# A nanobody against the UPF0301 protein ENK55_05030

The surface this nanobody covers runs from a proline and phenylalanine on a helix, across a loop and the charged start of a strand, to another short helix. It belongs to ENK55_05030, a UPF0301 protein from Actinomycetota, and the sequence used may be a single domain. All structures and binding effects here are computed, so however plausible they look, they remain predictions and not measurements.

Target: MADERSTTGRTGPAVEGSTAGRLLVATPILRDPNFHRTVLLMLEHHEEGALGIVLNRMVDQPVVDLLPAWGPFLAAPGRVFVGGPVQPETAIGIGYRPDSTSDPTWPSVLDGVGLVDLGKEPEEFPDLERLRVFAGYAGWGPGQLEFELAAGSWFVLDGHLGDVFTPKPESLWEEVVGRQRSRVRLYLHHPVDPRMN

Starting nanobody: DVQLVESGGGVVQPGGSLRLSCVASGYTTPFSVEGWYRQAPGKEREKVAHIYLVGHTRYADSAKGRFTISRDESKNTVYLQMNSLRPEDTAAYYCRAQDEDTHDDYWGQGTLVTVSS

Structure prediction before any mutation:
Amino acid sequence: MADERSTTGRTGPAVEGSTAGRLLVATPILRDPNFHRTVLLMLEHHEEGALGIVLNRMVDQPVVDLLPAWGPFLAAPGRVFVGGPVQPETAIGIGYRPDSTSDPTWPSVLDGVGLVDLGKEPEEFPDLERLRVFAGYAGWGPGQLEFELAAGSWFVLDGHLGDVFTPKPESLWEEVVGRQRSRVRLYLHHPVDPRMN
Amino acid sequence: DVQLVESGGGVVQPGGSLRLSCVASGYTTPFSVEGWYRQAPGKEREKVAHIYLVGHTRYADSAKGRFTISRDESKNTVYLQMNSLRPEDTAAYYCRAQDEDTHDDYWGQGTLVTVSS
Repeated sequence: MADERSTTGRTGPAVEGSTAGRLLVATPILRDPNFHRTVLLMLEHHEEGALGIVLNRMVDQPVVDLLPAWGPFLAAPGRVFVGGPVQPETAIGIGYRPDSTSDPTWPSVLDGVGLVDLGKEPEEFPDLERLRVFAGYAGWGPGQLEFELAAGSWFVLDGHLGDVFTPKPESLWEEVVGRQRSRVRLYLHHPVDPRMN
Repeated sequence: DVQLVESGGGVVQPGGSLRLSCVASGYTTPFSVEGWYRQAPGKEREKVAHIYLVGHTRYADSAKGRFTISRDESKNTVYLQMNSLRPEDTAAYYCRAQDEDTHDDYWGQGTLVTVSS
């Protein structure tokens, strides 16, 4: 077994550091119907709790019917996504602003990705390139996420911009997990040291 | 491989016009969100204009009213019409596209615009 960086996302009973800006990917043990086969972007993770948003549960509700001013900026397919079971009536905007690194007043979660206040006018975000609208979010109380990580309920993986704004939510879990399984499979199938080829 | 090729740059006098073109080829996935950037000597690259998938456009303040971005989907080409050019518009102009699935950025090689008397 490679002793450096090799088995990323497959840690022992405790996870070091914050998961903010990373993906939480439901493992097969996670049976909660709110999170079965979900991929979440973690927005916050600190000692008082954690917040995340489910990326891959779309509903058949066009965002333009609810928020017409934001229509031009919507990532395909322009539908509402269910971000989680907490406050399901609350609309949450996640946007991509590639030039926002020079704006210290807008905290990005992942390079250029952050919350967009949907109560403002789109003109207040002149560099906004993509937007996805979520209903509700996922929340964890103090220690709760750490316990679930130790129990093996989640993989913690690096997030990619294409995951956040996926046009294919129904295949996201398989795509994210497949990236890891493919690397692991190549490693495991190599006769001497599959790590590299 | 995906390629973006700019053309239409040149030397013009102040008040003149140029039309830049950006042709995309070699892609196997849809591209969306086309934009034009420029970089003057000694300065950081800046966005000049952006065109969204549905045809909506946005412009930097320095370009508003003078520049127009447009797209011809039948030719997979994005244009930048630059009117009332000023010496401060002198720069290398680059087009930008993104892969709709991965959101990887692609850039052209650039085309030089020089505005001088």

Numbering is sequential along each chain and follows no antibody scheme. At the start, the binder's CDR2 lies over target P72, F73 and the loop around P126, while CDR3 reaches target R130, L161 and G162. Between them, binder K47 and R96 form salt bridges with target E129. Each candidate is built from the running best and compared with it.

## 1. Y52->H

The swap Y52->H in CDR2 is predicted to weaken binding. The tyrosine rests against target F73 and E129 and hydrogen-bonds to the backbone of L128. With histidine, the nanobody cannot be placed reliably. The shorter ring may be unable to provide both the packing and the reach to that backbone. The starting design remains the running best.

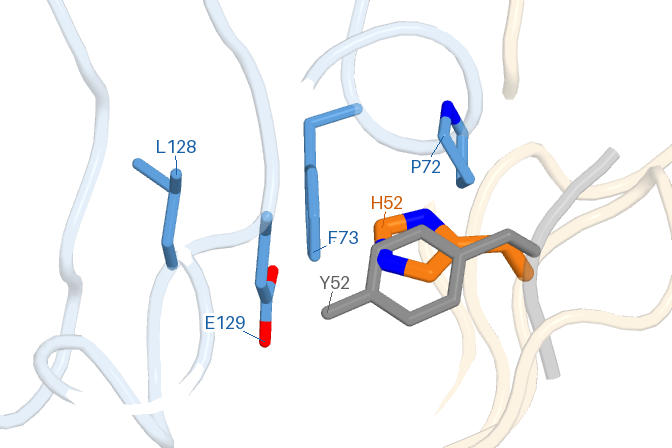
Y52->H near target P72, F73, L128 and E129, with the old side chain gray, the new one orange and target residues blue. Here and below, any dashes link polar atoms that lie close in one sampled model; the text goes by what most predictions agree on, which may be fewer bonds.

## 2. V33->L

V33->L, in CDR1, is disfavored by the calculation and is dropped. The valine makes no consistent contact with the target, and the leucine candidate has no dependable bound structure, so the contacts do not explain the loss.

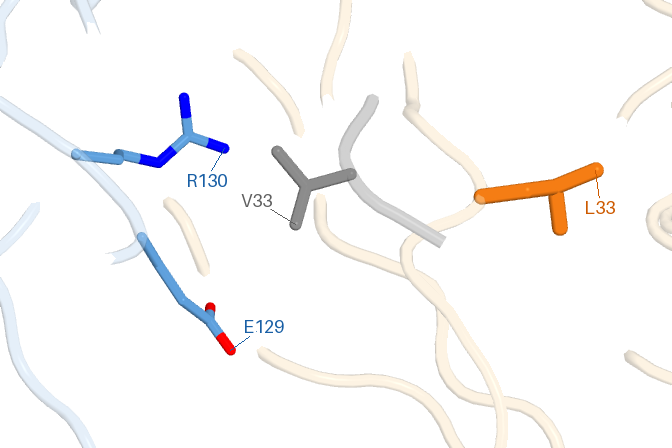
V33->L, laid onto the earlier design's pose, near target E129 and R130.

## 3. H103->F

H103->F, in CDR3, is predicted to strengthen binding greatly. The histidine hydrogen-bonds to target R130 and lies against R130, L161 and G162. Phenylalanine keeps that packing and extends it to target Y96 and F165. The hydrogen bonds to R130 from this position and from binder Q98 both disappear, which suggests that filling this largely hydrophobic site is worth more than those polar contacts. F103 joins the running best.

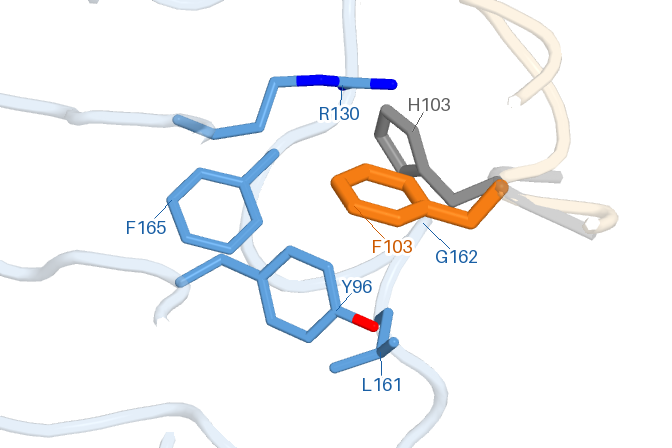
H103->F among target Y96, R130, L161, G162 and F165.

## 4. V54->T and H56->Y

The CDR2 pair V54->T and H56->Y comes out ahead in the prediction. Threonine, similar in shape to valine, stays against target P72 and adds a hydrogen bond to its backbone. Tyrosine covers P72 and F73 as histidine did, with a larger ring. Binder Q98 also regains its hydrogen bond to target R130. Either swap could account for the gain, and both are carried forward.

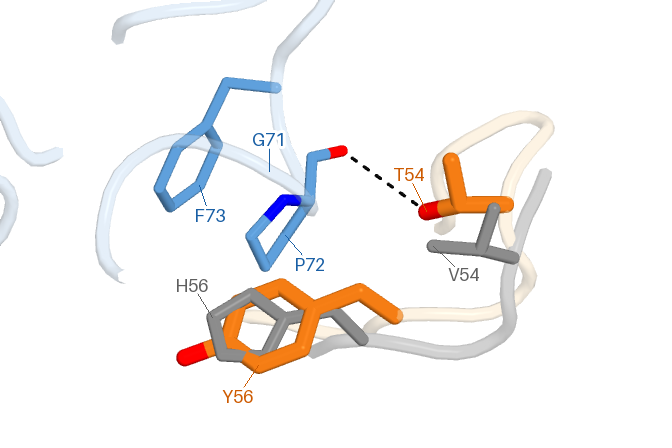
V54->T and H56->Y beside target G71, P72 and F73.

## 5. R58->S and D101->T

Combining R58->S in CDR2 with D101->T in CDR3 is predicted to be very damaging. The arginine lies along target F73 and P126 and hydrogen-bonds to the backbones of P122, F125 and P126. The aspartate engages target H160 and makes a main-chain hydrogen bond with G162. The candidate has no trustworthy pose. Serine is probably too short to replace the arginine, though the threonine may contribute to the loss. Neither is kept.

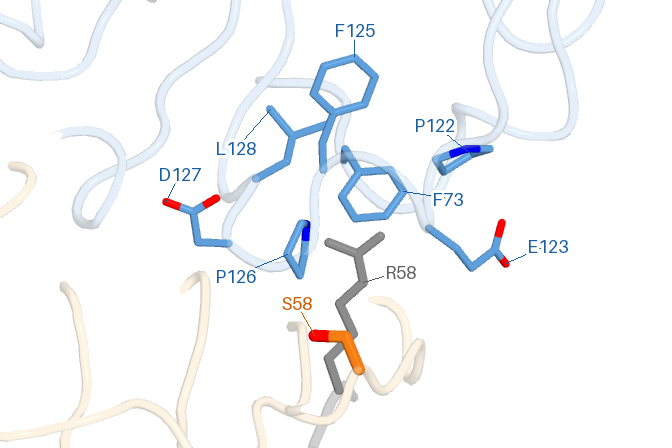
R58->S beside target F73 and the stretch containing P122, F125 and P126.

## 6. D101->N and T102->K

The CDR3 swaps D101->N and T102->K are predicted to be tolerated, with essentially no change. Asparagine gives up the aspartate's hydrogen bond and packing with target H160, but keeps the main-chain bond to G162 and removes a negative charge near target D163. Lysine touches H160 as threonine did. Losses and gains may cancel, or these side chains may matter little. The running best keeps D101 and T102.

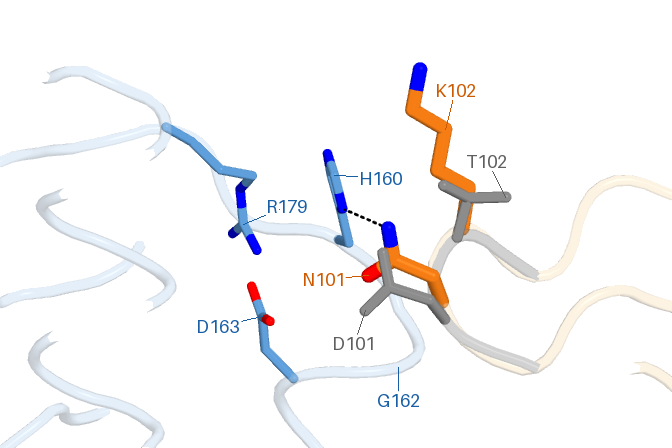
D101->N and T102->K near target H160, G162, D163 and R179.

## 7. Y52->N and R58->K

With Y52->N and R58->K in CDR2, the candidate falls far behind in the prediction and is set aside. No reliable complex emerges. Asparagine lacks the ring that now sits against target F73, L128 and E129. Lysine keeps the positive charge but lacks arginine's flat guanidinium group, which can donate hydrogen bonds to neighboring backbone carbonyls at once. Either change could be responsible.

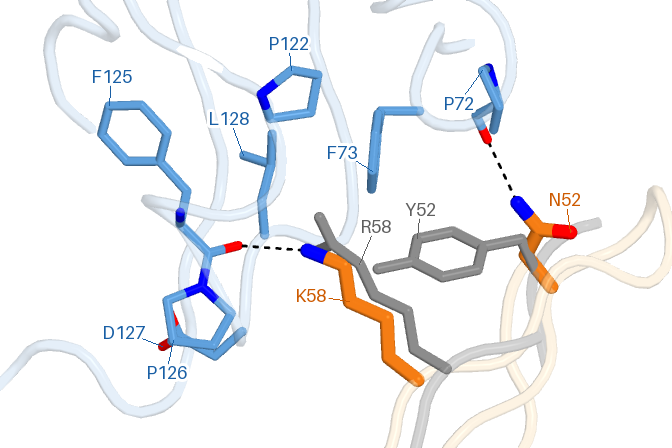
Y52->N and R58->K near target F73, P122, F125, P126 and L128.

## 8. S32->D and R58->N

The calculation strongly disfavors S32->D in CDR1 together with R58->N in CDR2. The serine only grazes target R130, whereas the arginine holds the target loop from P122 to P126. An aspartate might in principle pair with R130, but the pose is too uncertain to tell. Asparagine's short reach is a plausible cause, though it is not isolated. The running best is unchanged.

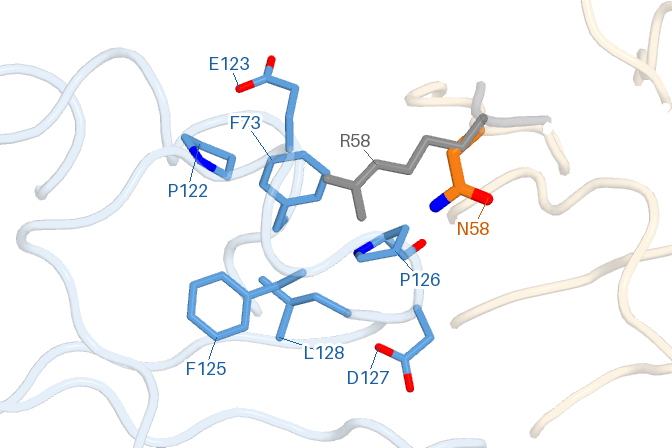
R58->N, laid onto the earlier design's pose, near target F73, P122, F125 and P126.

## 9. Y56->H and F103->H

Y56->H in CDR2 and F103->H in CDR3 restore the starting histidines and are predicted to weaken binding sharply. H56 still covers target P72 and F73. H103 touches only L161, losing the phenylalanine's contacts with target Y96, R130, G162 and F165. Together with candidate 3, this points to position 103 for much of the loss, although position 56 may share in it. Y56 and F103 stay.

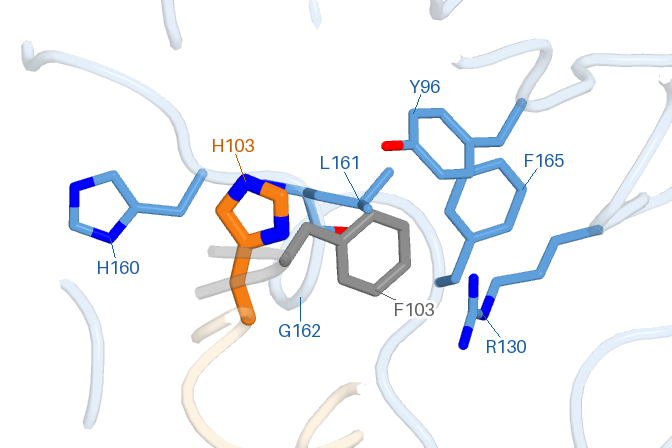
F103->H among target Y96, R130, L161, G162 and F165.

## 10. Y52->W

Y52->W in CDR2 comes out behind in the prediction. Tryptophan still lies against target F73 and E129, but it loses the packing on L128, and its backbone hydrogen bond goes to E129 instead of L128. Since both a smaller and a larger ring do worse, the site seems to suit tyrosine's particular length and hydroxyl position. Y52 is retained.

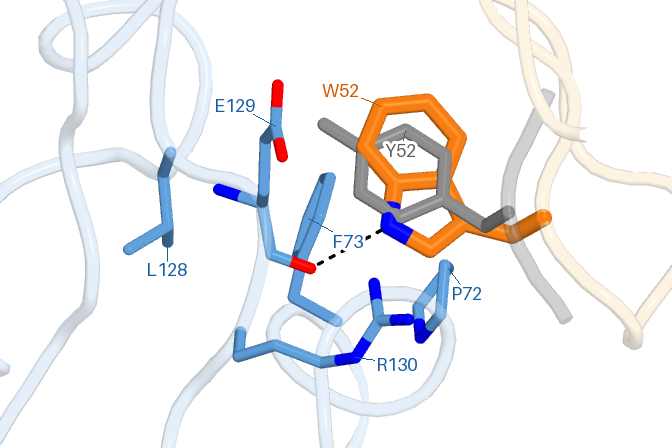
Y52->W near target P72, F73, L128, E129 and R130.

## 11. R58->S and E100->D

Pairing R58->S in CDR2 with E100->D in CDR3 is heavily disfavored by the calculation. The glutamate merely brushes target G162, so shortening it removes little direct contact. The candidate nevertheless has no credible pose, as when S58 had a different partner swap. That makes loss of the arginine's backbone hydrogen bonds the likelier cause. Both swaps are discarded.

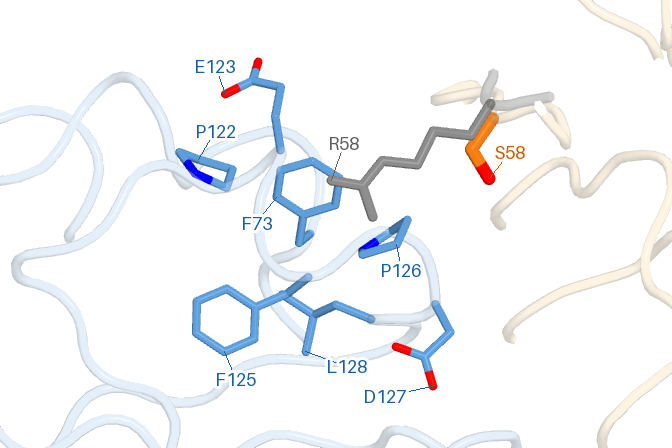
R58->S, laid onto the earlier design's pose, near target F73, P122, F125 and P126.

## 12. Y56->E and F103->I

Y56->E in CDR2 with F103->I in CDR3 is predicted to be severely damaging. Glutamate stays on target P72 but leaves F73. Isoleucine keeps R130, L161 and G162 without reaching target Y96 or F165.

Elsewhere, binder S32 and Y37 gain hydrogen bonds to target R130 and D99, respectively, and binder V33 meets E129. Binder E34 loses its salt bridge to R130 along with its unfavorable closeness to E129, and H50 comes off E129. Each swap removes a contact between aromatic residues, so either may be costly, and neither is adopted.

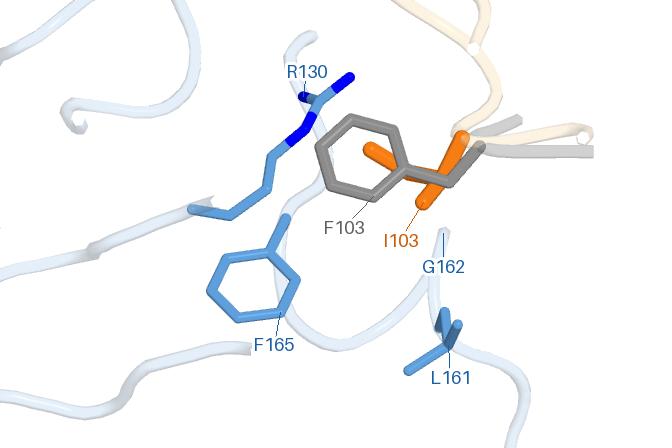
F103->I, with the old binder laid onto the new pose, near target R130, L161, G162 and F165.

## 13. Y56->R

On its own, Y56->R in CDR2 is predicted to weaken binding substantially. Arginine keeps the contact with target P72 and gains a salt bridge to E123, but no longer covers F73. Binder T54 also loses its hydrogen bond to P72, and F103 its contact with G162. The new charge pair apparently cannot make up for a ring seated on P72 and F73. The running best keeps Y56.

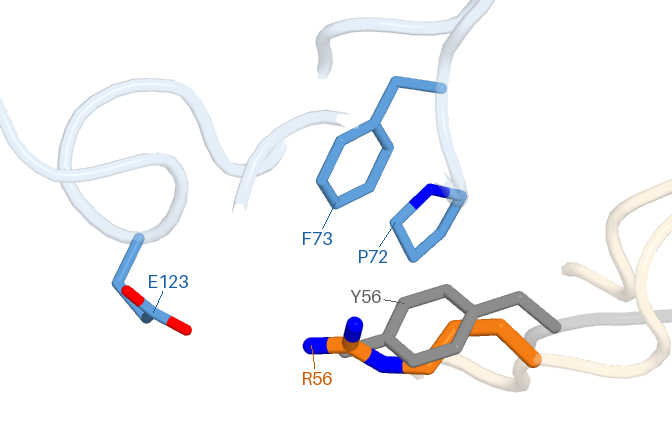
Y56->R near target P72, F73 and E123.

## 14. Y52->K and T54->R

The CDR2 pair Y52->K and T54->R comes out far behind in the prediction. Lysine hydrogen-bonds to the backbone of target E129 but provides none of the tyrosine's packing. Arginine has no lasting contact where threonine held P72.

The nanobody shifts, and binder Y56 leaves target F73. Binder S32, V33 and Y37 gain the same contacts as in candidate 12, and E34 again parts from E129 and R130. Long charged side chains seem poorly suited to this close-packed patch, though their effects cannot be separated. Neither is carried forward.

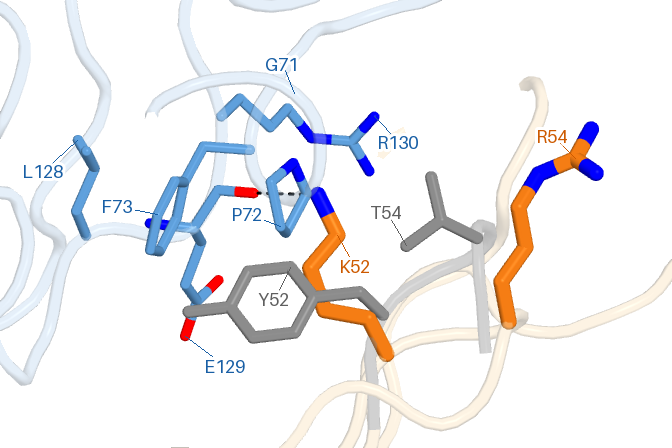
Y52->K and T54->R near target P72, F73, L128 and E129.

## 15. Y52->K and R58->I

Y52->K with R58->I, both in CDR2, is strongly disfavored by the calculation, and no convincing pose is found. Both original residues lie against target F73 and hydrogen-bond to the backbone of the nearby loop. Lysine has no ring, and isoleucine's side chain cannot hydrogen-bond, so both holds on the loop are probably compromised. The running best stands.

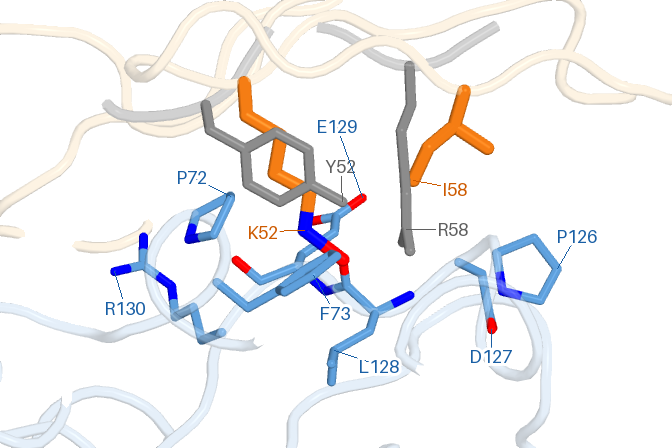
Y52->K and R58->I near target F73, P126, L128 and E129.

## What this target wants from a binder

The best design overall is candidate 4, carrying V54->T, H56->Y and H103->F. It comes out far ahead of the start in the prediction, with moderate confidence in the modelled interface.

Final nanobody: DVQLVESGGGVVQPGGSLRLSCVASGYTTPFSVEGWYRQAPGKEREKVAHIYLTGYTRYADSAKGRFTISRDESKNTVYLQMNSLRPEDTAAYYCRAQDEDTFDDYWGQGTLVTVSS

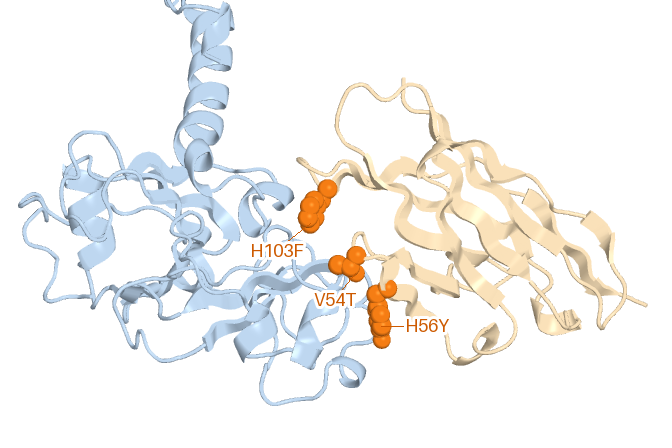
The final complex, with the target pale blue, the binder pale orange and the side chains that differ from the start as orange spheres.

The predictions favor aromatic packing on either side of a charged center. In CDR3, they favor phenylalanine at binder position 103, reaching target Y96 and F165. In CDR2, they favor tyrosine at 52 against target F73 and L128, and the pairing of a small polar threonine at 54 with tyrosine at 56 over P72 and F73. Arginine at 58 appears to secure the target loop through its backbone. Every candidate replacing it loses a reliable pose, although each also carries another swap.

In the center, binder K47 pairs with target D99 and E129, R96 with E129, and E34 with R130, while Q98 hydrogen-bonds to R130. None of these is varied, so their importance is untested. Binder positions 101 and 102 tolerate at least asparagine and lysine together.

The predictions argue against resizing the ring at 52, replacing R58, enlarging V33 to leucine, or putting charged side chains on the patch around target P72 and F73, even when a new salt bridge results.